# Substitutions in a nanobody against a Mesorhizobium DUF930 protein

The target was a DUF930 domain-containing protein from an unclassified Mesorhizobium, possibly a single domain of it.

Target sequence: MEIPTEEEARASLQAAKPSDWPNLQLSLGQCDKDTLGPGVRCAVDVTYDGLGGQKKRQSIVGFFKTPSGWMASLYQ

Starting nanobody (VHH): QVQLVESGGGLVQAGDSLRLSCAASGRTFSLLFMGWFRQAPGKERERVASIILADGSTDYADSVKGRFTISRDNAKRTLYLQMNTLKPEDTAVYYCAARSRDFNWYWGQGTQVTVSS

Modelled complex:
């Protein structure tokens, strides 16, 4: 089961919604085989700059690899 | 922005084959992947198969591996599920689904597949 590195995960999520995540930081939690889509589904902790200061969020993100690199699908 | 319409369901006997179709229309260029899901009465919906639209790579649930084949005709914007060697436990409503780049799900209405012994 191939899992993205934290930087691959960060970059793919950033690229999916470039303006939503100013100064995005990401740490990977547990990853399992994705049962909704292709690839893996990971718990992630994200931190980014928002109105009123730094924002923190726990999310569920699918990651799958294509010829052009990793792609992210934010589930929650 | 994306509409999905399934067809091809029906009543068949164990061992038979059936092919489901899913016609897609609307903003299909924004889709990341598509898949088939199924739900039997009293059970949770489960993914049966998926296809990544960028490269055509596929994945299957263990329960259908070797019997079912997902495929797509890009020119017709149609997703298929070829179901061979059907078993009574394959009885379910089958749904076509798509995941978009803007992180929305799109679902069809479902088509009933019933496999009698």

The target's site comprised helical Ala16, strand residues Lys33, Phe64 to Thr66 and Met71 to Tyr75, and loop residues Lys17, Asp34 to Pro38 and Pro67. Numbering runs sequentially along each chain, without an antibody scheme.

All structures and outcomes here were predicted by computation, not measured. Each mutant carried one binder substitution and was compared with the parent, the best design up to that point.

## CDR1 and CDR2 at the target's Pro38 and Phe64

With phenylalanine 33 to tyrosine in CDR1, the binder was predicted to bind far worse. The binder's Phe33 had rested against the target's Gly37, Pro38 and Phe64, and the mutant could not be placed reliably. Tyrosine adds a hydroxyl, which may have been hard to accommodate on this largely nonpolar patch.

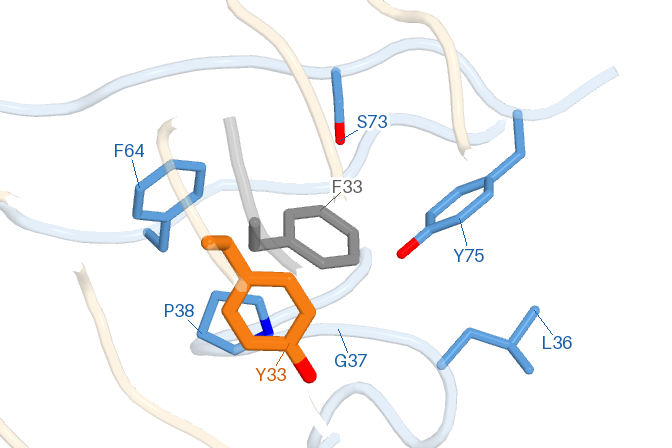
Phenylalanine 33 to tyrosine near the target's Gly37, Pro38 and Phe64, with the old side chain gray, the new one orange and target residues blue. The close-ups each come from a single predicted structure, whose polar contacts are dashed; a bond that most other predictions lack is treated as absent in the text.

The phenylalanine 33 to leucine mutant was computed to bind much less strongly. No dependable pose emerged to show what replaced the ring's contacts. Leucine is hydrophobic but smaller and branched, suggesting that the target's Gly37, Pro38 and Phe64 were better served by a flat face.

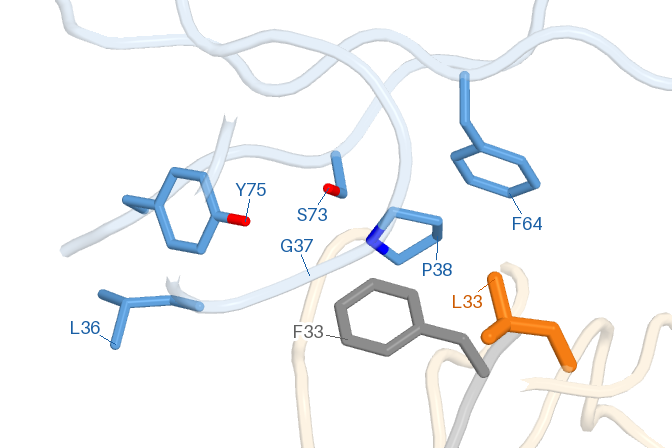
Phenylalanine 33 to leucine, with the target's Gly37, Pro38 and Phe64.

Isoleucine 52 to phenylalanine, in CDR2, gave what was predicted to be a far worse binder. The binder's Ile52 had shared the target's Pro38 and Phe64 with its own Phe33. The mutant's placement was uncertain, but a larger ring may have fitted poorly in that shared space.

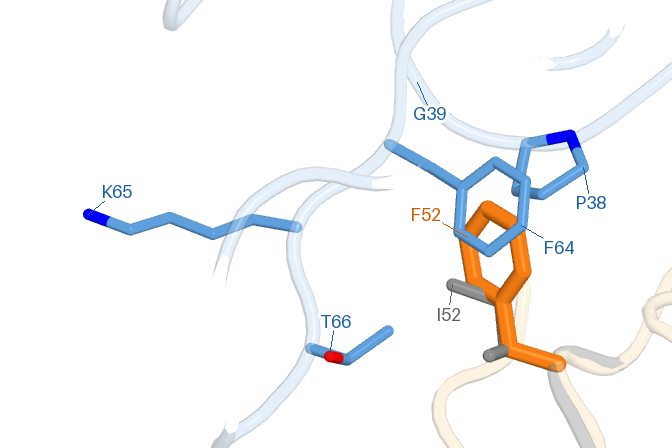
Isoleucine 52 to phenylalanine, laid onto the parent's pose near the target's Pro38, Phe64 and Thr66.

Bearing serine 50 to valine in CDR2, the binder was expected to bind more strongly. The serine had only grazed the target's Gly37 and Pro38, whereas valine settled against Pro38. Exchanging a small polar group for a branched hydrocarbon probably covered the proline ring better. This mutant became the parent.

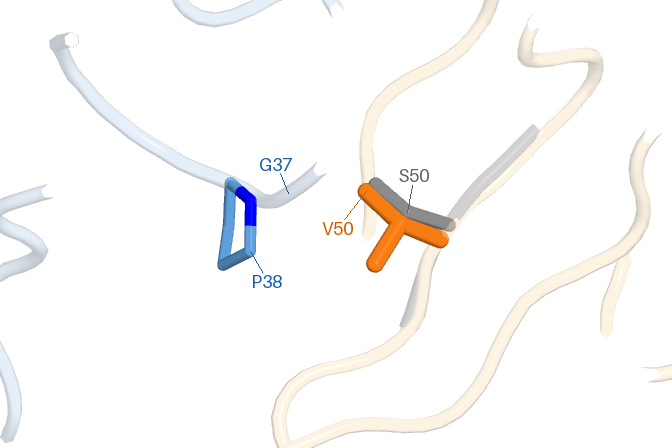
Serine 50 to valine, with the target's Gly37 and Pro38.

## CDR3 at the target's Ala16 and the Met71 to Tyr75 strand

Arginine 101 to lysine made little difference to predicted binding. The binder's arginine had brushed the target's Ala16 and Met71, while lysine, also positive, brushed only Ala16. Elsewhere, the binder's Leu32 gained contact with the target's Ser73, without evident benefit. The parent was kept.

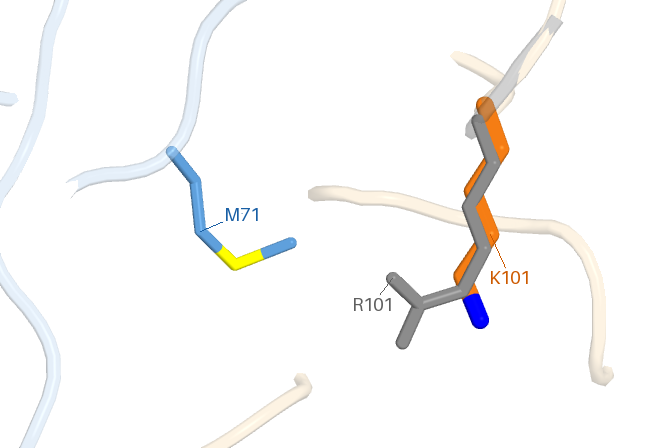
Arginine 101 to lysine, with the target's Met71.

The calculations indicated that arginine 101 to threonine was roughly neutral toward complex formation. The short, uncharged threonine made no lasting contact with the target, and the binder's Leu32 again reached the target's Ser73. Neither length nor charge seemed important at this peripheral position, and Arg101 stayed.

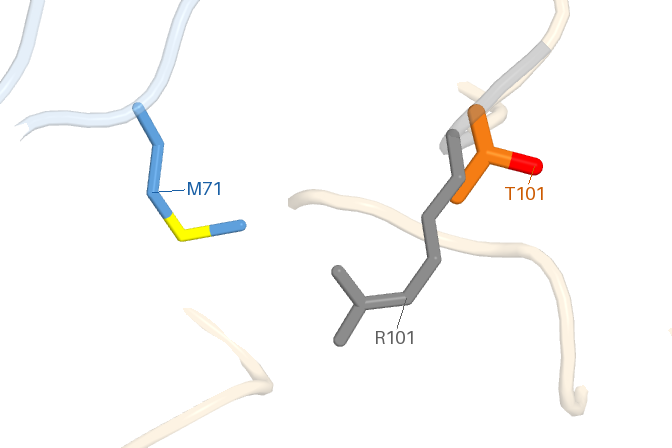
Arginine 101 to threonine, with the target's Met71.

With phenylalanine 103 to leucine, predicted binding was far poorer. The binder's Phe103 had spanned the target's Ala16 and Lys17 and its strand residues Ala72, Ser73 and Leu74. The mutant had no trustworthy pose, and leucine may have been too small to bridge these segments.

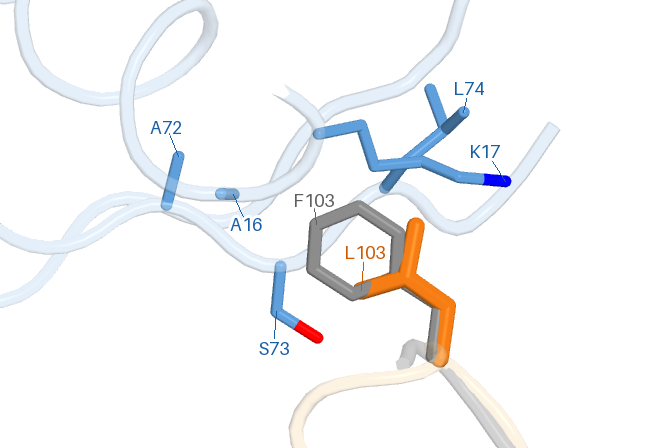
Phenylalanine 103 to leucine, with the target's Ala16, Lys17 and Ala72 to Leu74.

The phenylalanine 103 to tyrosine mutant was expected to bind much more weakly. Tyrosine still lay against the target's Lys17 and Leu74 but no longer against Ala16, Ala72 or Ser73. The added hydroxyl may have shifted the ring out of its seat.

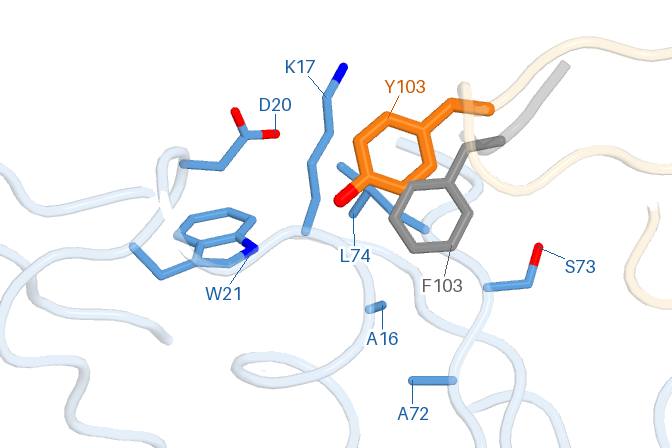
Phenylalanine 103 to tyrosine, with the target's Ala16, Lys17, Asp20, Trp21 and Ala72 to Leu74.

Phenylalanine 103 to valine yielded a binder predicted to be far worse. Its position on the target was unresolved. Valine is short and branches next to the backbone, so it plausibly could not reach across from the target's Ala16 to Leu74 as the ring had.

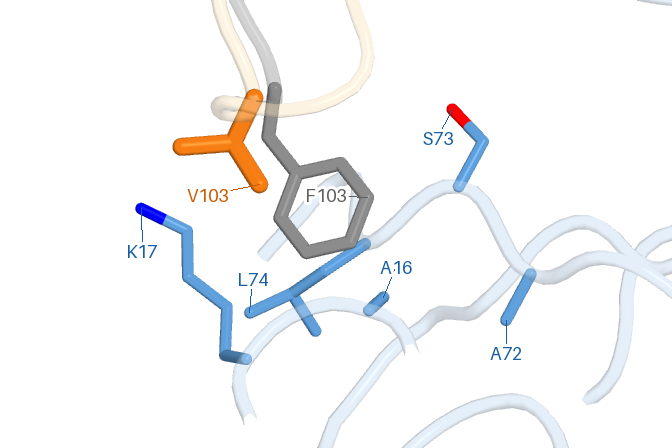
Phenylalanine 103 to valine, laid onto the parent's pose near the target's Ala16, Lys17 and Ala72 to Leu74.

Carrying phenylalanine 103 to isoleucine, the binder was expected to hold the target much less strongly. This mutant also lacked a reliable pose. Isoleucine is one carbon larger than valine, but it apparently could not replace the ring's broad contact either.

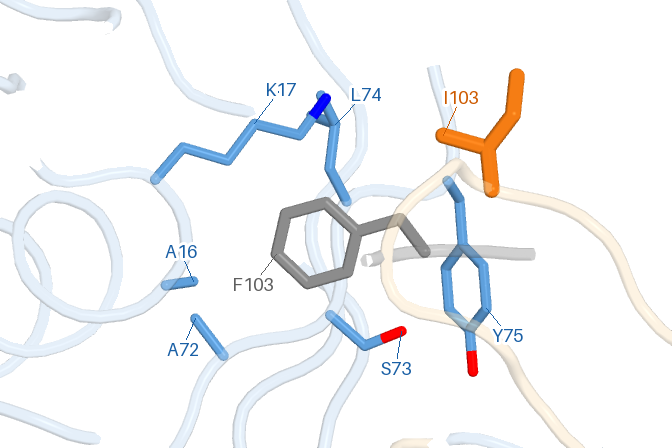
Phenylalanine 103 to isoleucine, with the target's Ala16, Lys17 and Ala72 to Tyr75.

## The CDR loops across the target's Phe64 patch and neighboring strand

Phenylalanine 33 to proline severely impaired modelled binding. No credible complex was obtained. Proline gives up the aromatic face that had covered the target's Gly37, Pro38 and Phe64, and its constrained backbone may also have distorted CDR1.

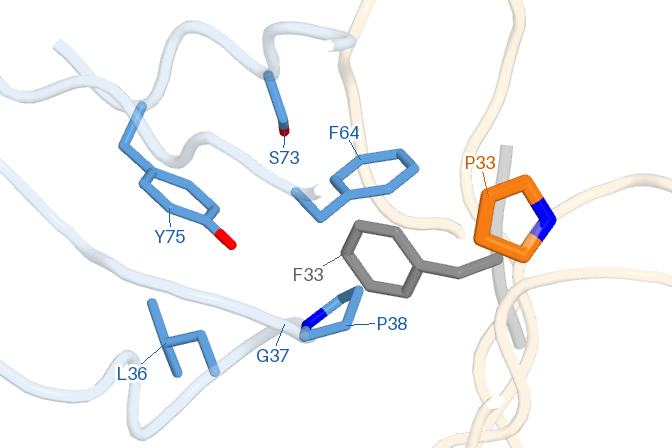
Phenylalanine 33 to proline, laid onto the parent's pose near the target's Gly37, Pro38 and Phe64.

In the calculations, isoleucine 52 to serine strongly disfavored complex formation. The mutant could not be positioned with confidence. Small, polar serine would offer little to the target's Pro38 and Phe64. Together with the phenylalanine result, this suggested that the position needed a hydrophobic side chain of moderate size.

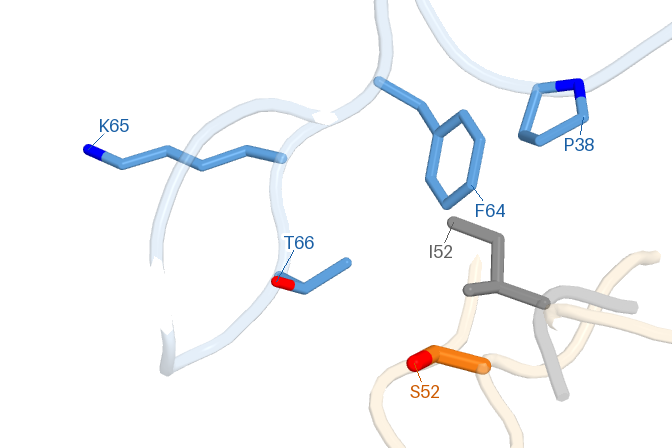
Isoleucine 52 to serine, with the target's Pro38 and Phe64 to Thr66.

With phenylalanine 33 to tyrosine, now on the Val50 parent, the binder was predicted to bind worse. Tyrosine retained the contacts with the target's Gly37, Pro38 and Phe64 and added a hydrogen bond to its Tyr75, but the binder's Trp105 lost contact with that same Tyr75. The new bond may not have repaid the lost packing and the cost of taking a hydroxyl out of water. The contacts did not explain why the penalty was milder than on the starting design.

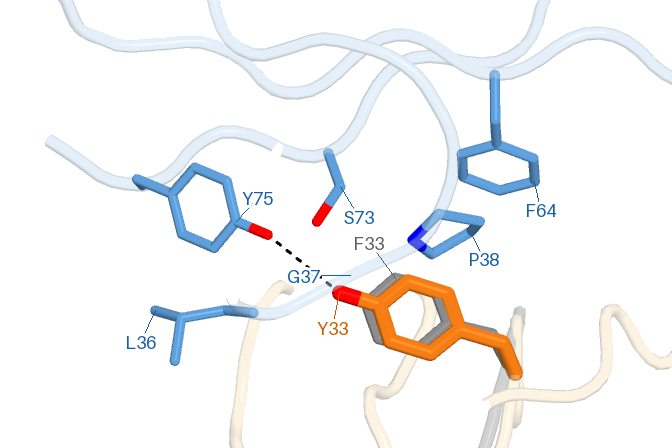
Phenylalanine 33 to tyrosine, with the target's Gly37, Pro38, Phe64 and Tyr75.

The phenylalanine 103 to proline mutant was predicted to bind far less strongly. Its pose remained uncertain. Proline has little reach toward the target's Ala16, Lys17 and adjacent strand, and it could also have altered the shape of CDR3.

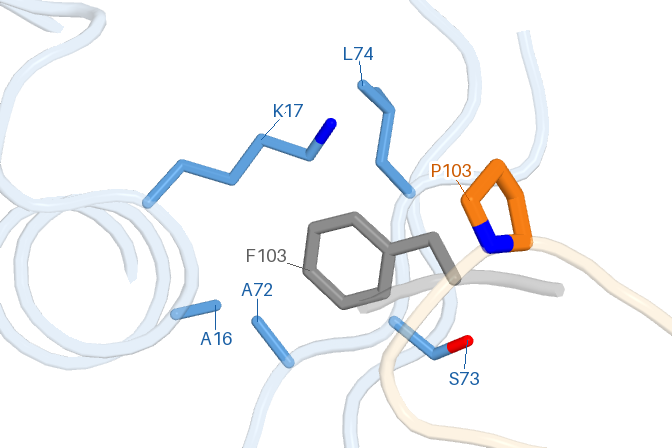
Phenylalanine 103 to proline, with the target's Ala16, Lys17 and Ala72 to Leu74.

Leucine 32 to tryptophan, in CDR1, was expected to make a much worse binder. The parent's Leu32 had nestled against the target's Phe64 and Met71. No convincing pose was found for the mutant, perhaps because the bulky indole had too little room there.

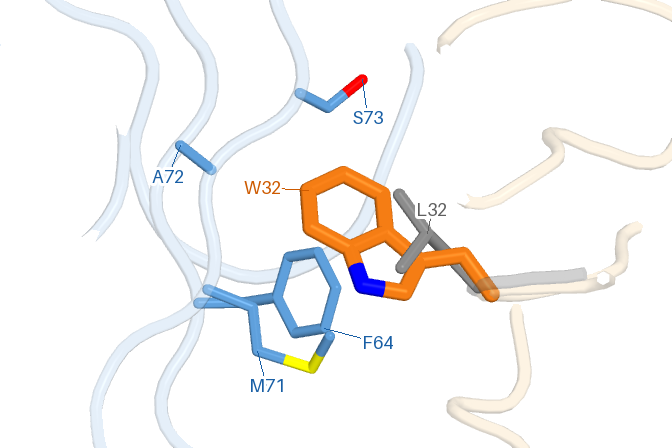
Leucine 32 to tryptophan, laid onto the parent's pose near the target's Phe64 and Met71 to Ser73.

Bearing isoleucine 52 to phenylalanine alongside Val50, the binder was computed to bind far more weakly. As on the starting design, there was no reliable placement. The nearby valine had not made the ring acceptable, consistent with limited space over the target's Pro38 and Phe64.

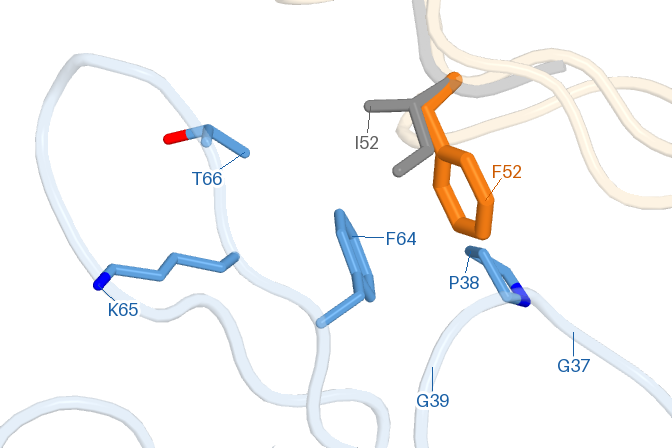
Isoleucine 52 to phenylalanine, laid onto the parent's pose near the target's Gly37 to Gly39 and Phe64 to Thr66.

Phenylalanine 103 to methionine greatly weakened predicted binding. The complex could not be modelled confidently. Methionine is long and flexible, but it offers neither a flat ring nor good hydrogen bonding, so reach alone seemed insufficient between the target's Ala16 and Leu74.

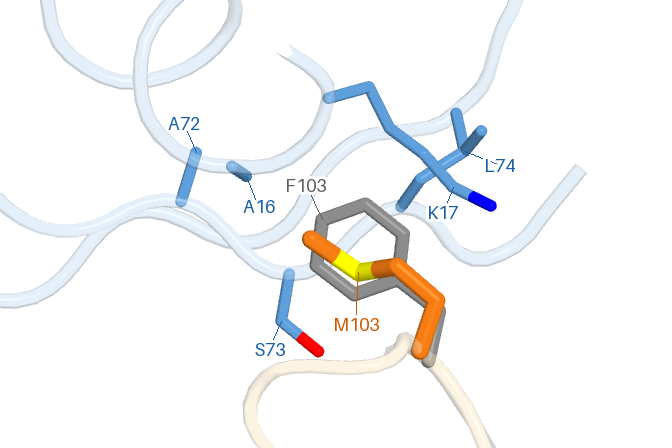
Phenylalanine 103 to methionine, with the target's Ala16, Lys17 and Ala72 to Leu74.

The calculations indicated that phenylalanine 103 to glutamine favored complex formation. Glutamine stayed against the target's Ala16, Lys17 and Ser73 and formed hydrogen bonds to the backbone of Ala72 and Leu74, where the ring had only made packing contacts. The binder's Arg99 lost its hydrogen bond to the target's Ser73.

Glutamine resembles methionine in length, but its amide can both donate and accept hydrogen bonds. It probably satisfied backbone groups along the strand that the nonpolar replacements could not, and that tyrosine's hydroxyl was not placed to meet. This substitution was kept.

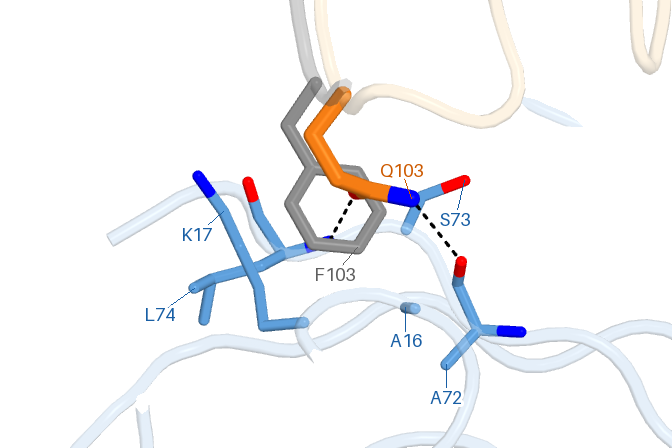
Phenylalanine 103 to glutamine, with the target's Ala16, Lys17 and Ala72 to Leu74.

## The whole interface

The best design combined serine 50 to valine with phenylalanine 103 to glutamine. It was predicted to bind far better than the starting nanobody, although confidence in its modelled interface was only moderate.

Final sequence: QVQLVESGGGLVQAGDSLRLSCAASGRTFSLLFMGWFRQAPGKERERVAVIILADGSTDYADSVKGRFTISRDNAKRTLYLQMNTLKPEDTAVYYCAARSRDQNWYWGQGTQVTVSS

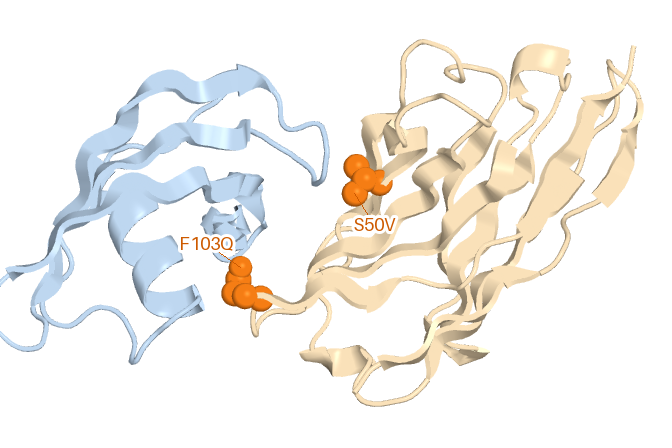
The final complex, with the target pale blue, the binder pale orange and the substituted Val50 and Gln103 side chains as orange spheres.

The predictions favored close-fitting hydrophobic cover over the target's Gly37, Pro38 and Phe64. On the binder, that meant phenylalanine at 33, valine at 50 and medium-sized aliphatic side chains at 32 and 52. At binder position 103, they favored a glutamine able to hydrogen-bond to the backbone of the target's Ala72 and Leu74, with phenylalanine the next best. Position 101 tolerated both replacements tried.

Other modelled contacts were never tested by substitution. The binder's Phe37 and Trp105 met the target's Leu36, and its Ala54 and Asp55 met Thr66 and Pro67. Its Asp59 formed a salt bridge with the target's Lys33, near the like-charged binder Arg47, which touched Thr35 and hydrogen-bonded to the Gly37 backbone. Binder Arg99 bonded to the target's Leu74 backbone and lay against Tyr75.

The predictions argued against tryptophan at binder position 32, against tyrosine, leucine or proline at 33, and against either a bulky ring or a small polar residue at 52. At 103, they disfavored tyrosine, proline, methionine and the branched aliphatic side chains.